The target is a cupin domain-containing protein from Azospirillum.

Target sequence: MSTLTVIENTADADVFTSSKLYPTAIAPTTPEVRVHVVHRSEDTGHTAGVWELTVGKCRLERTVDEVFVLLSGVWVLTADDGTVTTLRAGDTALLPKGWKGIGEVVETVRKVYATFPSRA

Starting nanobody, numbered sequentially along its chain: QVQLQESGGGLVQAGGSLRLSCAASERISSFFAMGWFRQGPGKEREFAAAIDLITGRTYYADSVKGRFTISRDNDKNTVYLQMNSLKPDDTAVYYCAADKIYLGNPRTHEASFAYWGQGTQVTVSS

This is the structural model for those sequences.
């Protein structure tokens, strides 16, 4: 029998056990990422979880399609073509595989995400 | 505590082949990525190959592309690096690396990996 999984008050829940400098952080900024994985399927590669990134800039080169809801914070995404999108709490986005650009966290962001891998 | 154990290094003549193994102390399905870095004599450690353990996608440094192949065996909790057409410039200590944090970006930089093995020496003679 499959078990229902619930994170109560996800916007405020303390679900993280560790953090690390975002690997593509842009100096001098030092954004740190924290992740709580809720779902990971070995068969499909689908994942879902809660993700947090602190203030700073990162280079992003997306390898999966990702749908997410931003629960808190302000995140400014500047695509390589110059298109700027500002995301705030309550926004839902699809960040497609192959999207490239700069992500600037202006206020620490927390999101609930799901990913849909596709093979190249 | 995650532990990574490399094996399969050794001395080989130029043009030869070796297969490196990296065994993890827990199931590799708990990782989002694993990879191989190398450090040659007098050089900084550099990226060689990585595998995204969610998508199966593989990444290679230009200097090894077409000659090295990274693969995995979930049942044995092991990632492999098959190295063909070896050159003296491939002489290095090869390090296995792994990480448990979702990123959704390519994992070709040392900062992408939190866990590291002790390394295994590969020496390619001319």
């Amino acid at each position: 029998m499959s078990t229902l999984t619930v994170i109560e008050n996800t916007a405020d829940a303390d679900v993280f056990t560790s953090s690390k400098l975002y690997p593509t952080a842009i100096a001098p900024t030092t954004p740190e990422v924290r992740v709580h994985v809720v779902h990971r399927s070995e068969d499909t590669g689908h994942t879902a979880g809660v993700w947090e990134l602190t203030v700073g800039k990162c280079r992003l080169e997306r390898t999966v399609d990702e749908v997410f809801v931003l629960l808190s914070g302000v995140w400014v995404l500047t695509a390589d073509d110059g298109t700027v999108t500002t995301l705030r709490a309550g926004d839902t986005a699809l960040l497609p595989k192959g999207w490239k650009g700069i992500g600037e966290v202006v206020e620490t962001v927390r999101k609930v995400y799901a990913t849909f891998p596709s093979r190249a | 505590q995650v532990q990574l154990q490399e094996s399969g290094g050794g001395l080989v003549q130029a043009g030869g082949s070796l297969r490196l193994s990296c065994a993890a102390s827990e199931r590799i399905s708990s990782f989002f990525a694993m990879g191989w870095f190398r450090q040659g004599p007098g050089k900084e450690r550099e990226f060689a190959a990585a595998i995204d353990l969610i998508t199966g996608r593989t990444y290679y440094a230009d200097s090894v592309k077409g000659r090295f192949t990274i693969s995995r065996d979930n049942d044995k909790n092991t990632v492999y690096l098959q190295m063909n057409s070896l050159k003296p410039d491939d002489t290095a200590v090869y390090y296995c690396a792994a990480d448990k944090i979702y990123l959704g970006n390519p994992r070709t930089h040392e900062a992408s990996f939190a866990y590291w093995g002790q390394g295994t020496q590969v020496t390619v003679s001319s």

Every structure and binding outcome here is a computational prediction, and none comes from an experiment.

## Trial 1: N105Y

Does N105Y help or hurt predicted binding?

Result: It hurts. In the binder's CDR3 loop, N105 hydrogen-bonds to target Y22 and the backbone of target E61. The variant cannot be placed reliably, but tyrosine is probably too bulky to reproduce those bonds.

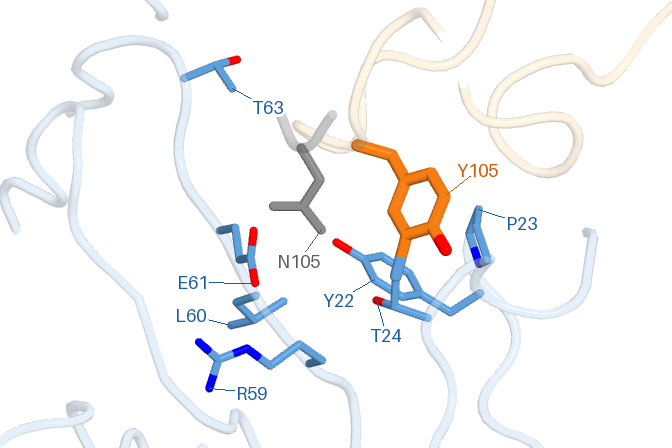
N105Y near target Y22 and E61, with the old side chain gray, the new one orange and target residues blue. The close-ups each come from a single predicted structure, whose polar contacts are dashed; the text goes by what most predictions agree on, which may be fewer bonds.

## Trial 2: G104R

Does G104R reduce modelled binding?

Result: Yes, it reduces it. G104 in CDR3 pairs backbone to backbone with target T63. Arginine's position is uncertain, though such a close approach may leave little room for a side chain.

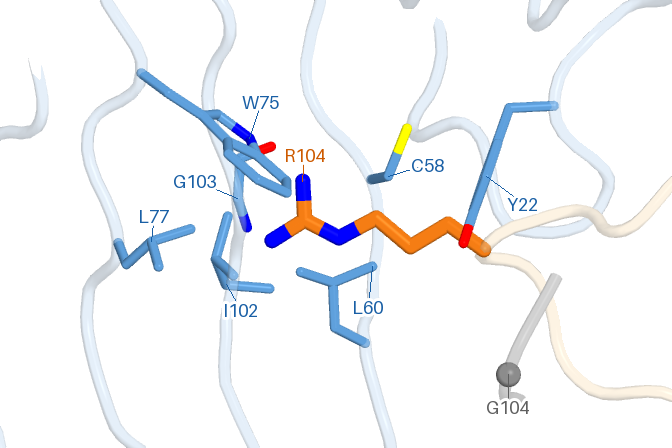
G104R, laid onto the earlier design's pose, with target Y22, L60 and W75.

## Trial 3: I54R and Y102F

Are I54R and Y102F expected to hold the target more firmly than the running best does?

Result: No, less firmly. I54 in CDR2 rests against target R40, G45 and T47, while Y102 in CDR3 hydrogen-bonds to target R62 and E66. Arginine could repel R40, and phenylalanine lacks the bonding hydroxyl, but no dependable structure emerges and neither mutation is isolated.

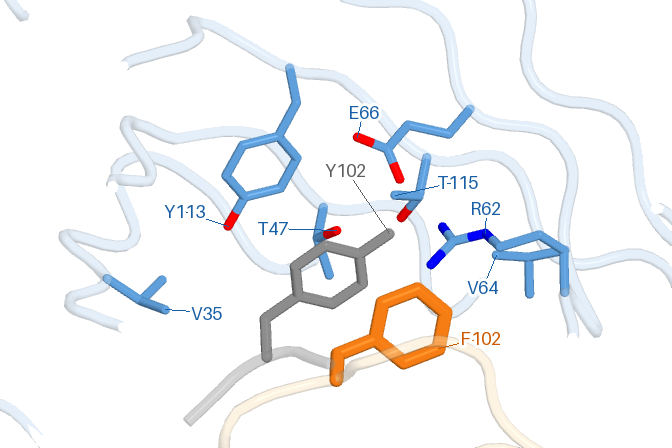
Y102F among target R62, E66 and Y113.

## Trial 4: S29G and Y59Q

What do S29G and Y59Q do to predicted binding?

Result: They strengthen it, and both enter the running best. In CDR1, G29 keeps the backbone hydrogen bond to target R40 but gives up serine's contacts with target E42. In CDR2, Y59 only grazes target T63, and Q59 has no lasting partner.

Elsewhere, binder F32, R57 and L103 gain packing against target R40, A120 and V33, respectively, while binder Y102 loses its hydrogen bonds. The new packing may outweigh those losses, though neither mutation can take the credit alone.

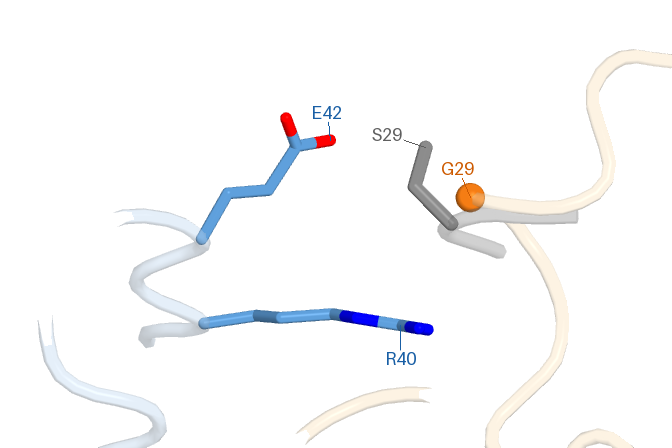
S29G beside target R40 and E42.

## Trial 5: I54V and D99G

Is the combination of I54V and D99G harmful or helpful?

Result: Very harmful, by prediction. Binder I54 leans on target R40 and G45, and D99 in CDR3 forms a salt bridge with target K20. Valine offers less packing surface and glycine has no charge, so either could contribute. The new arrangement is unresolved.

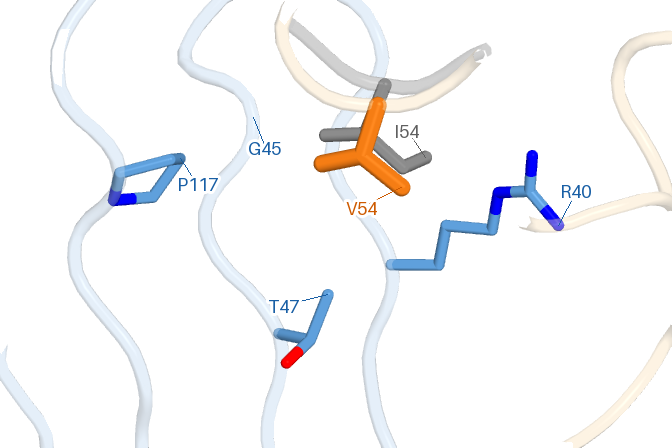
I54V, laid onto the earlier design's pose, with target R40 and G45.

## Trial 6: D99S

Is the D99S variant predicted to bind less or more avidly than the running best?

Result: Far less avidly. Serine is polar but cannot replace the salt bridge to target K20, and the variant finds no convincing fit. Both replacements tried at D99 remove its charge, suggesting that this pairing anchors the loop.

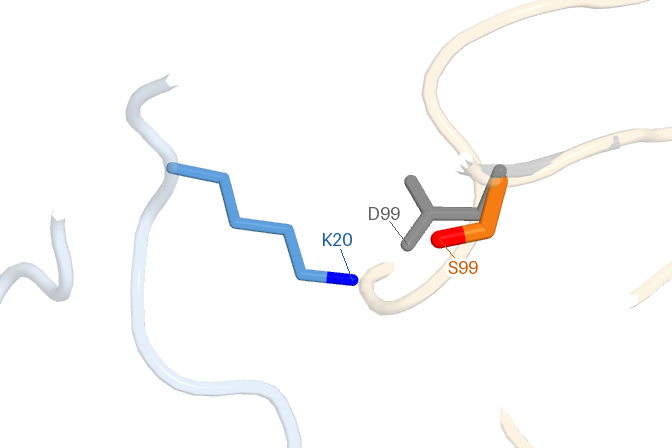
D99S, laid onto the earlier design's pose, with target K20.

## Trial 7: I54L

Does I54L help or hurt computed binding?

Result: It helps, and L54 joins the running best. Leucine lies against target R40 and G45 just as isoleucine does, so the contacts do not explain the gain. Branching farther from the backbone may simply suit this surface.

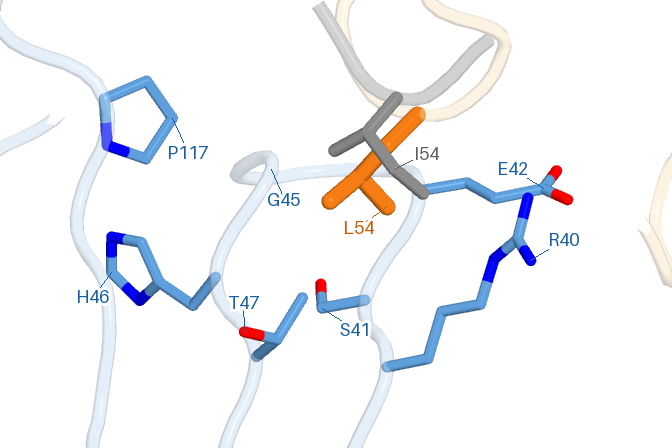
I54L beside target R40, G45 and H46.

## Trial 8: N105D

Does N105D reduce predicted binding?

Result: Yes, it reduces it. Aspartate keeps the hydrogen bonds to target Y22 and E61 and turns a hydrogen bond with target R62 into a salt bridge. Binder Y102 also regains its hydrogen bonds. However, binder L103 leaves target V33, and binder R57 and G104 lose bonds to target S118 and R62, respectively. Those losses may cost more than the charge pair earns.

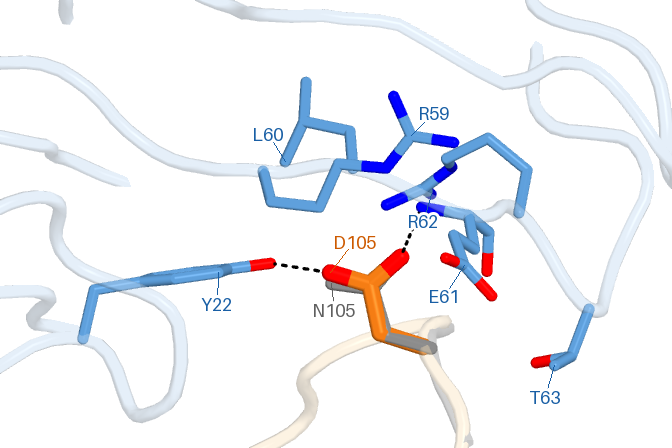
N105D with target Y22, E61 and R62.

## Trial 9: G29D and L103G

Do G29D and L103G leave the target more firmly bound in the model?

Result: No, far less firmly. Binder G29 bonds through its backbone to target R40, and L103 in CDR3 nestles against target Y22, P23 and V33. Removing leucine plausibly leaves that hydrophobic patch bare, but the variant's placement is doubtful and G29D may share the blame.

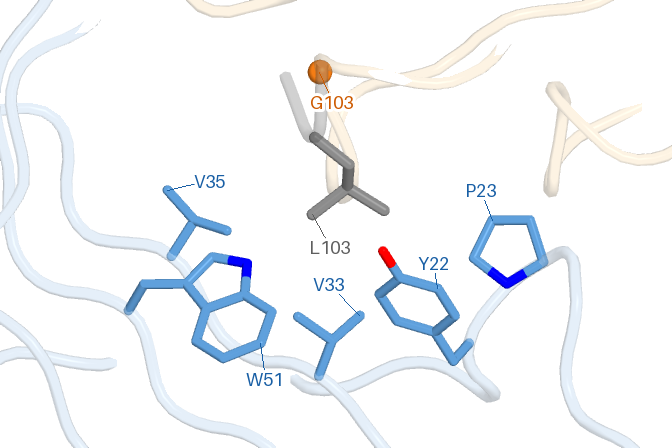
L103G with target Y22, P23 and V33.

## Trial 10: I101M and Y102F

What do I101M and Y102F do to expected binding?

Result: They weaken it greatly. In CDR3, I101 packs against target K20 and V35, and Y102 against target V64 and T115. Both mutations look conservative, yet no reliable complex emerges. Methionine's flexibility or the missing hydroxyl could be responsible.

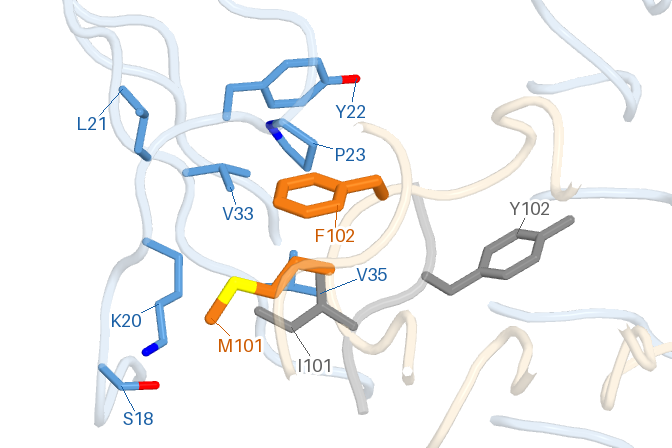
I101M and Y102F with target K20, V33 and V35.

## Trial 11: L54Y, Y102L and G104F

Are L54Y, Y102L and G104F together harmful or helpful?

Result: Very harmful, the prediction suggests. Large rings arrive where binder L54 meets target R40 and G45 and where binder G104 meets target T63, while Y102 loses the ring facing target V64 and T115. A shape mismatch seems likely, though there is no trustworthy structure to locate it.

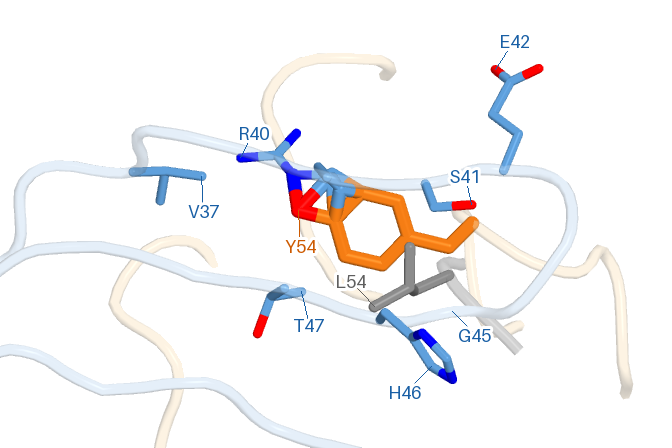
L54Y near target R40, G45 and T47.

## Trial 12: F31M and N105D

With F31M and N105D, is the binder predicted to bind less or more avidly?

Result: Less avidly. In CDR1, M31 keeps phenylalanine's backbone hydrogen bond to target R40. Binder D105 again forms a salt bridge with target R62, with the same losses elsewhere as in trial 8. N105D alone may therefore account for the decline.

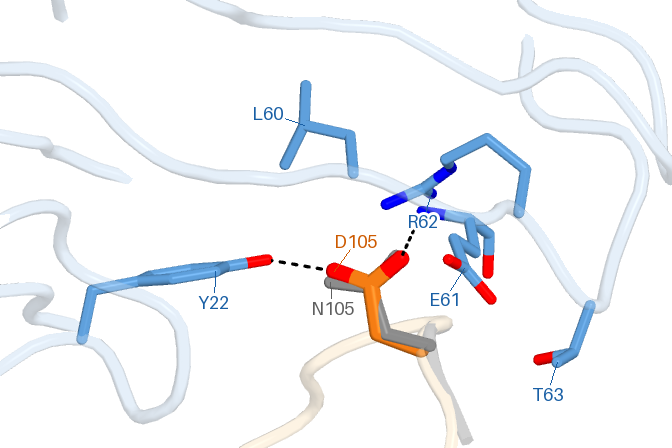
N105D beside target Y22, E61 and R62.

## Trial 13: T55Y, Y102T and G104Q

Do T55Y, Y102T and G104Q help or hurt modelled binding?

Result: They hurt badly. T55 in CDR2 touches target P117, binder Y102 covers target V64 and T115, and binder G104 bonds to target R62 and T63. The new contacts are uncertain, but lost aromatic packing at 102 or added bulk at either other site could spoil the fit.

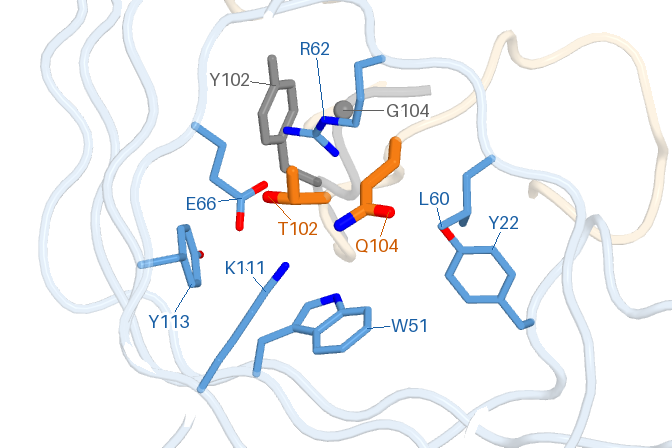
G104Q and Y102T with target W51, R62 and E66.

## Trial 14: F31S and F32Y

Do F31S and F32Y reduce predicted binding?

Result: Yes, sharply. In CDR1, F31 bonds to target R40 through its backbone, while F32 sits against target V37, R40 and T47. Both mutations add polarity, which may disturb the packing or the loop's shape. Without a settled structure, the cause stays open.

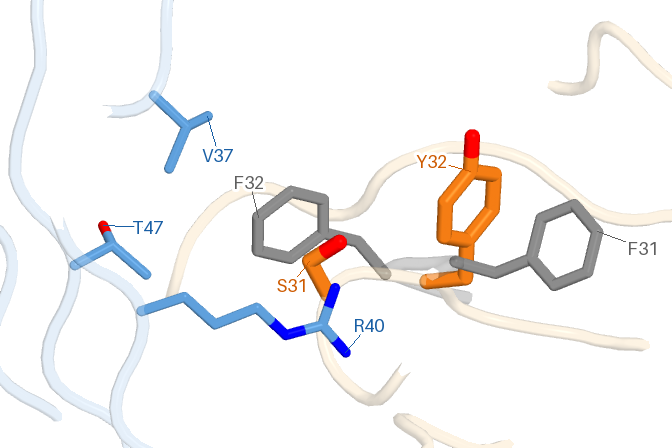
F32Y and F31S, laid onto the earlier design's pose, with target V37, R40 and T47.

## Trial 15: Q59Y, N105D and R107F

Are Q59Y, N105D and R107F expected to hold the target more firmly than the running best does?

Result: Yes, far more firmly, and all three are carried forward. The restored binder Y59 brushes target T63, and D105 makes its salt bridge with target R62, this time without binder L103 leaving target V33. Binder L54 trades target R40 for H46, Y102 trades target T115 for T47, and binder H109 gains target T24.

Neither arginine nor phenylalanine at CDR3 position 107 makes a steady contact. In the starting design, though, R107 lies near the similarly charged target K20, so removing its charge may help. Since N105D hurts alone, the gain appears to need at least one of its companions.

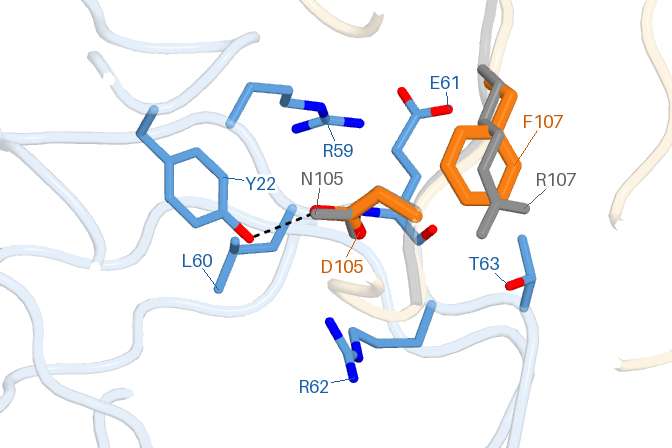
N105D and R107F with target Y22, E61 and R62.

## Trial 16: G104Q

What does G104Q do to computed binding?

Result: It weakens it greatly. Glutamine keeps the backbone bonds to target T63 and adds packing against target R62, V64 and T115. Meanwhile, binder L54 loses target H46, and the binder's framework R72 loses a salt bridge with target E42. Accommodating a side chain here may strain the loop or shift the binder, which would also fit the arginine and phenylalanine variants.

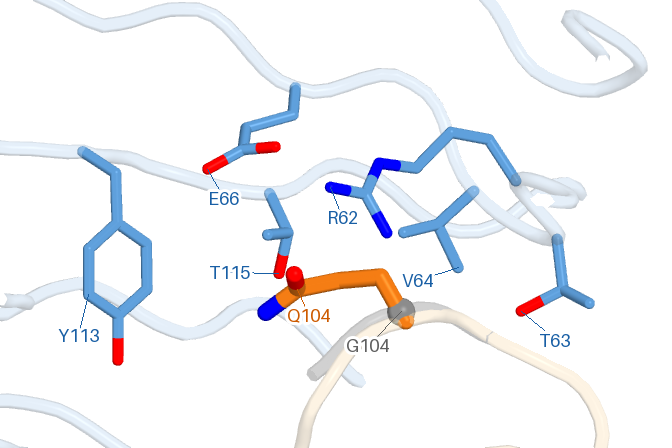
G104Q among target R62, T63, V64 and T115.

## Trial 17: L53D and L103I

Are L53D and L103I harmful or helpful?

Result: Very harmful, according to the prediction. L53 in CDR2 skims target R40 and E42, and D53 skims only R40. Binder I103 keeps leucine's partners and adds a backbone bond to target Y22. These local changes explain little, but the binder also loses its L54, R72 and Y102 contacts with target H46, E42 and T47, respectively. Either mutation could be behind that wider loosening.

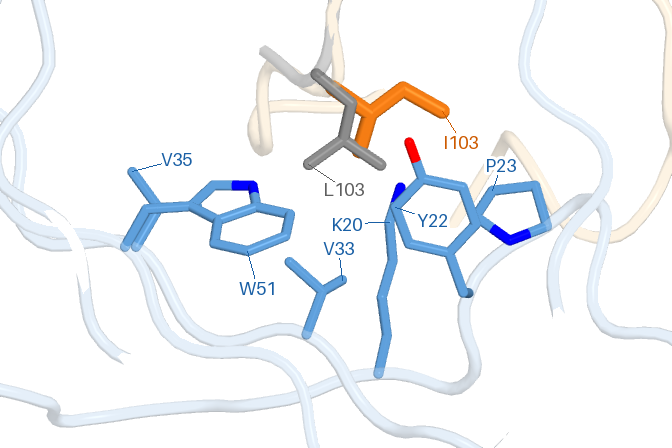
L103I with target Y22, P23 and V33.

## What the predictions favor

The best design overall comes from trial 15. It carries S29G, I54L, N105D and R107F and is predicted to bind far better than the starting nanobody.

Final sequence: QVQLQESGGGLVQAGGSLRLSCAASERIGSFFAMGWFRQGPGKEREFAAAIDLLTGRTYYADSVKGRFTISRDNDKNTVYLQMNSLKPDDTAVYYCAADKIYLGDPFTHEASFAYWGQGTQVTVSS

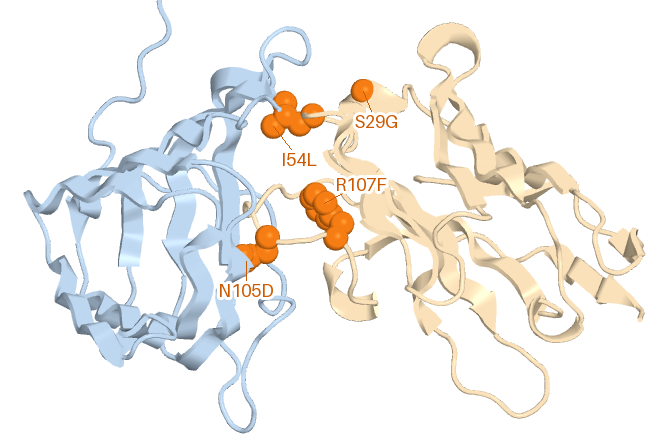
The final complex, with the target pale blue, the binder pale orange and side chains that differ from the start as orange spheres.

The predictions favor an interface carried mainly by CDR3. The clearest preferences are an acidic residue at binder position 99, facing target K20, and glycine at 104, beside target T63. Position 105 suits a compact hydrogen-bonding side chain, with aspartate favored only alongside Y59 and F107. Hydrophobic I101 and L103 and aromatic Y102 look worth keeping, although none is mutated alone.

Around target R40, the modelled binder uses backbone hydrogen bonds from positions 29 and 31 and a nonpolar ring at 32. Nearby, leucine is favored over isoleucine at 54, against target G45, H46 and T47.

The changes to avoid are neutralizing binder D99, adding bulk at 104 or 105 and, less certainly, stripping hydrophobic side chains from CDR1 or CDR3. An extra local contact is no guarantee of stronger predicted binding, because it can come with losses elsewhere on the interface.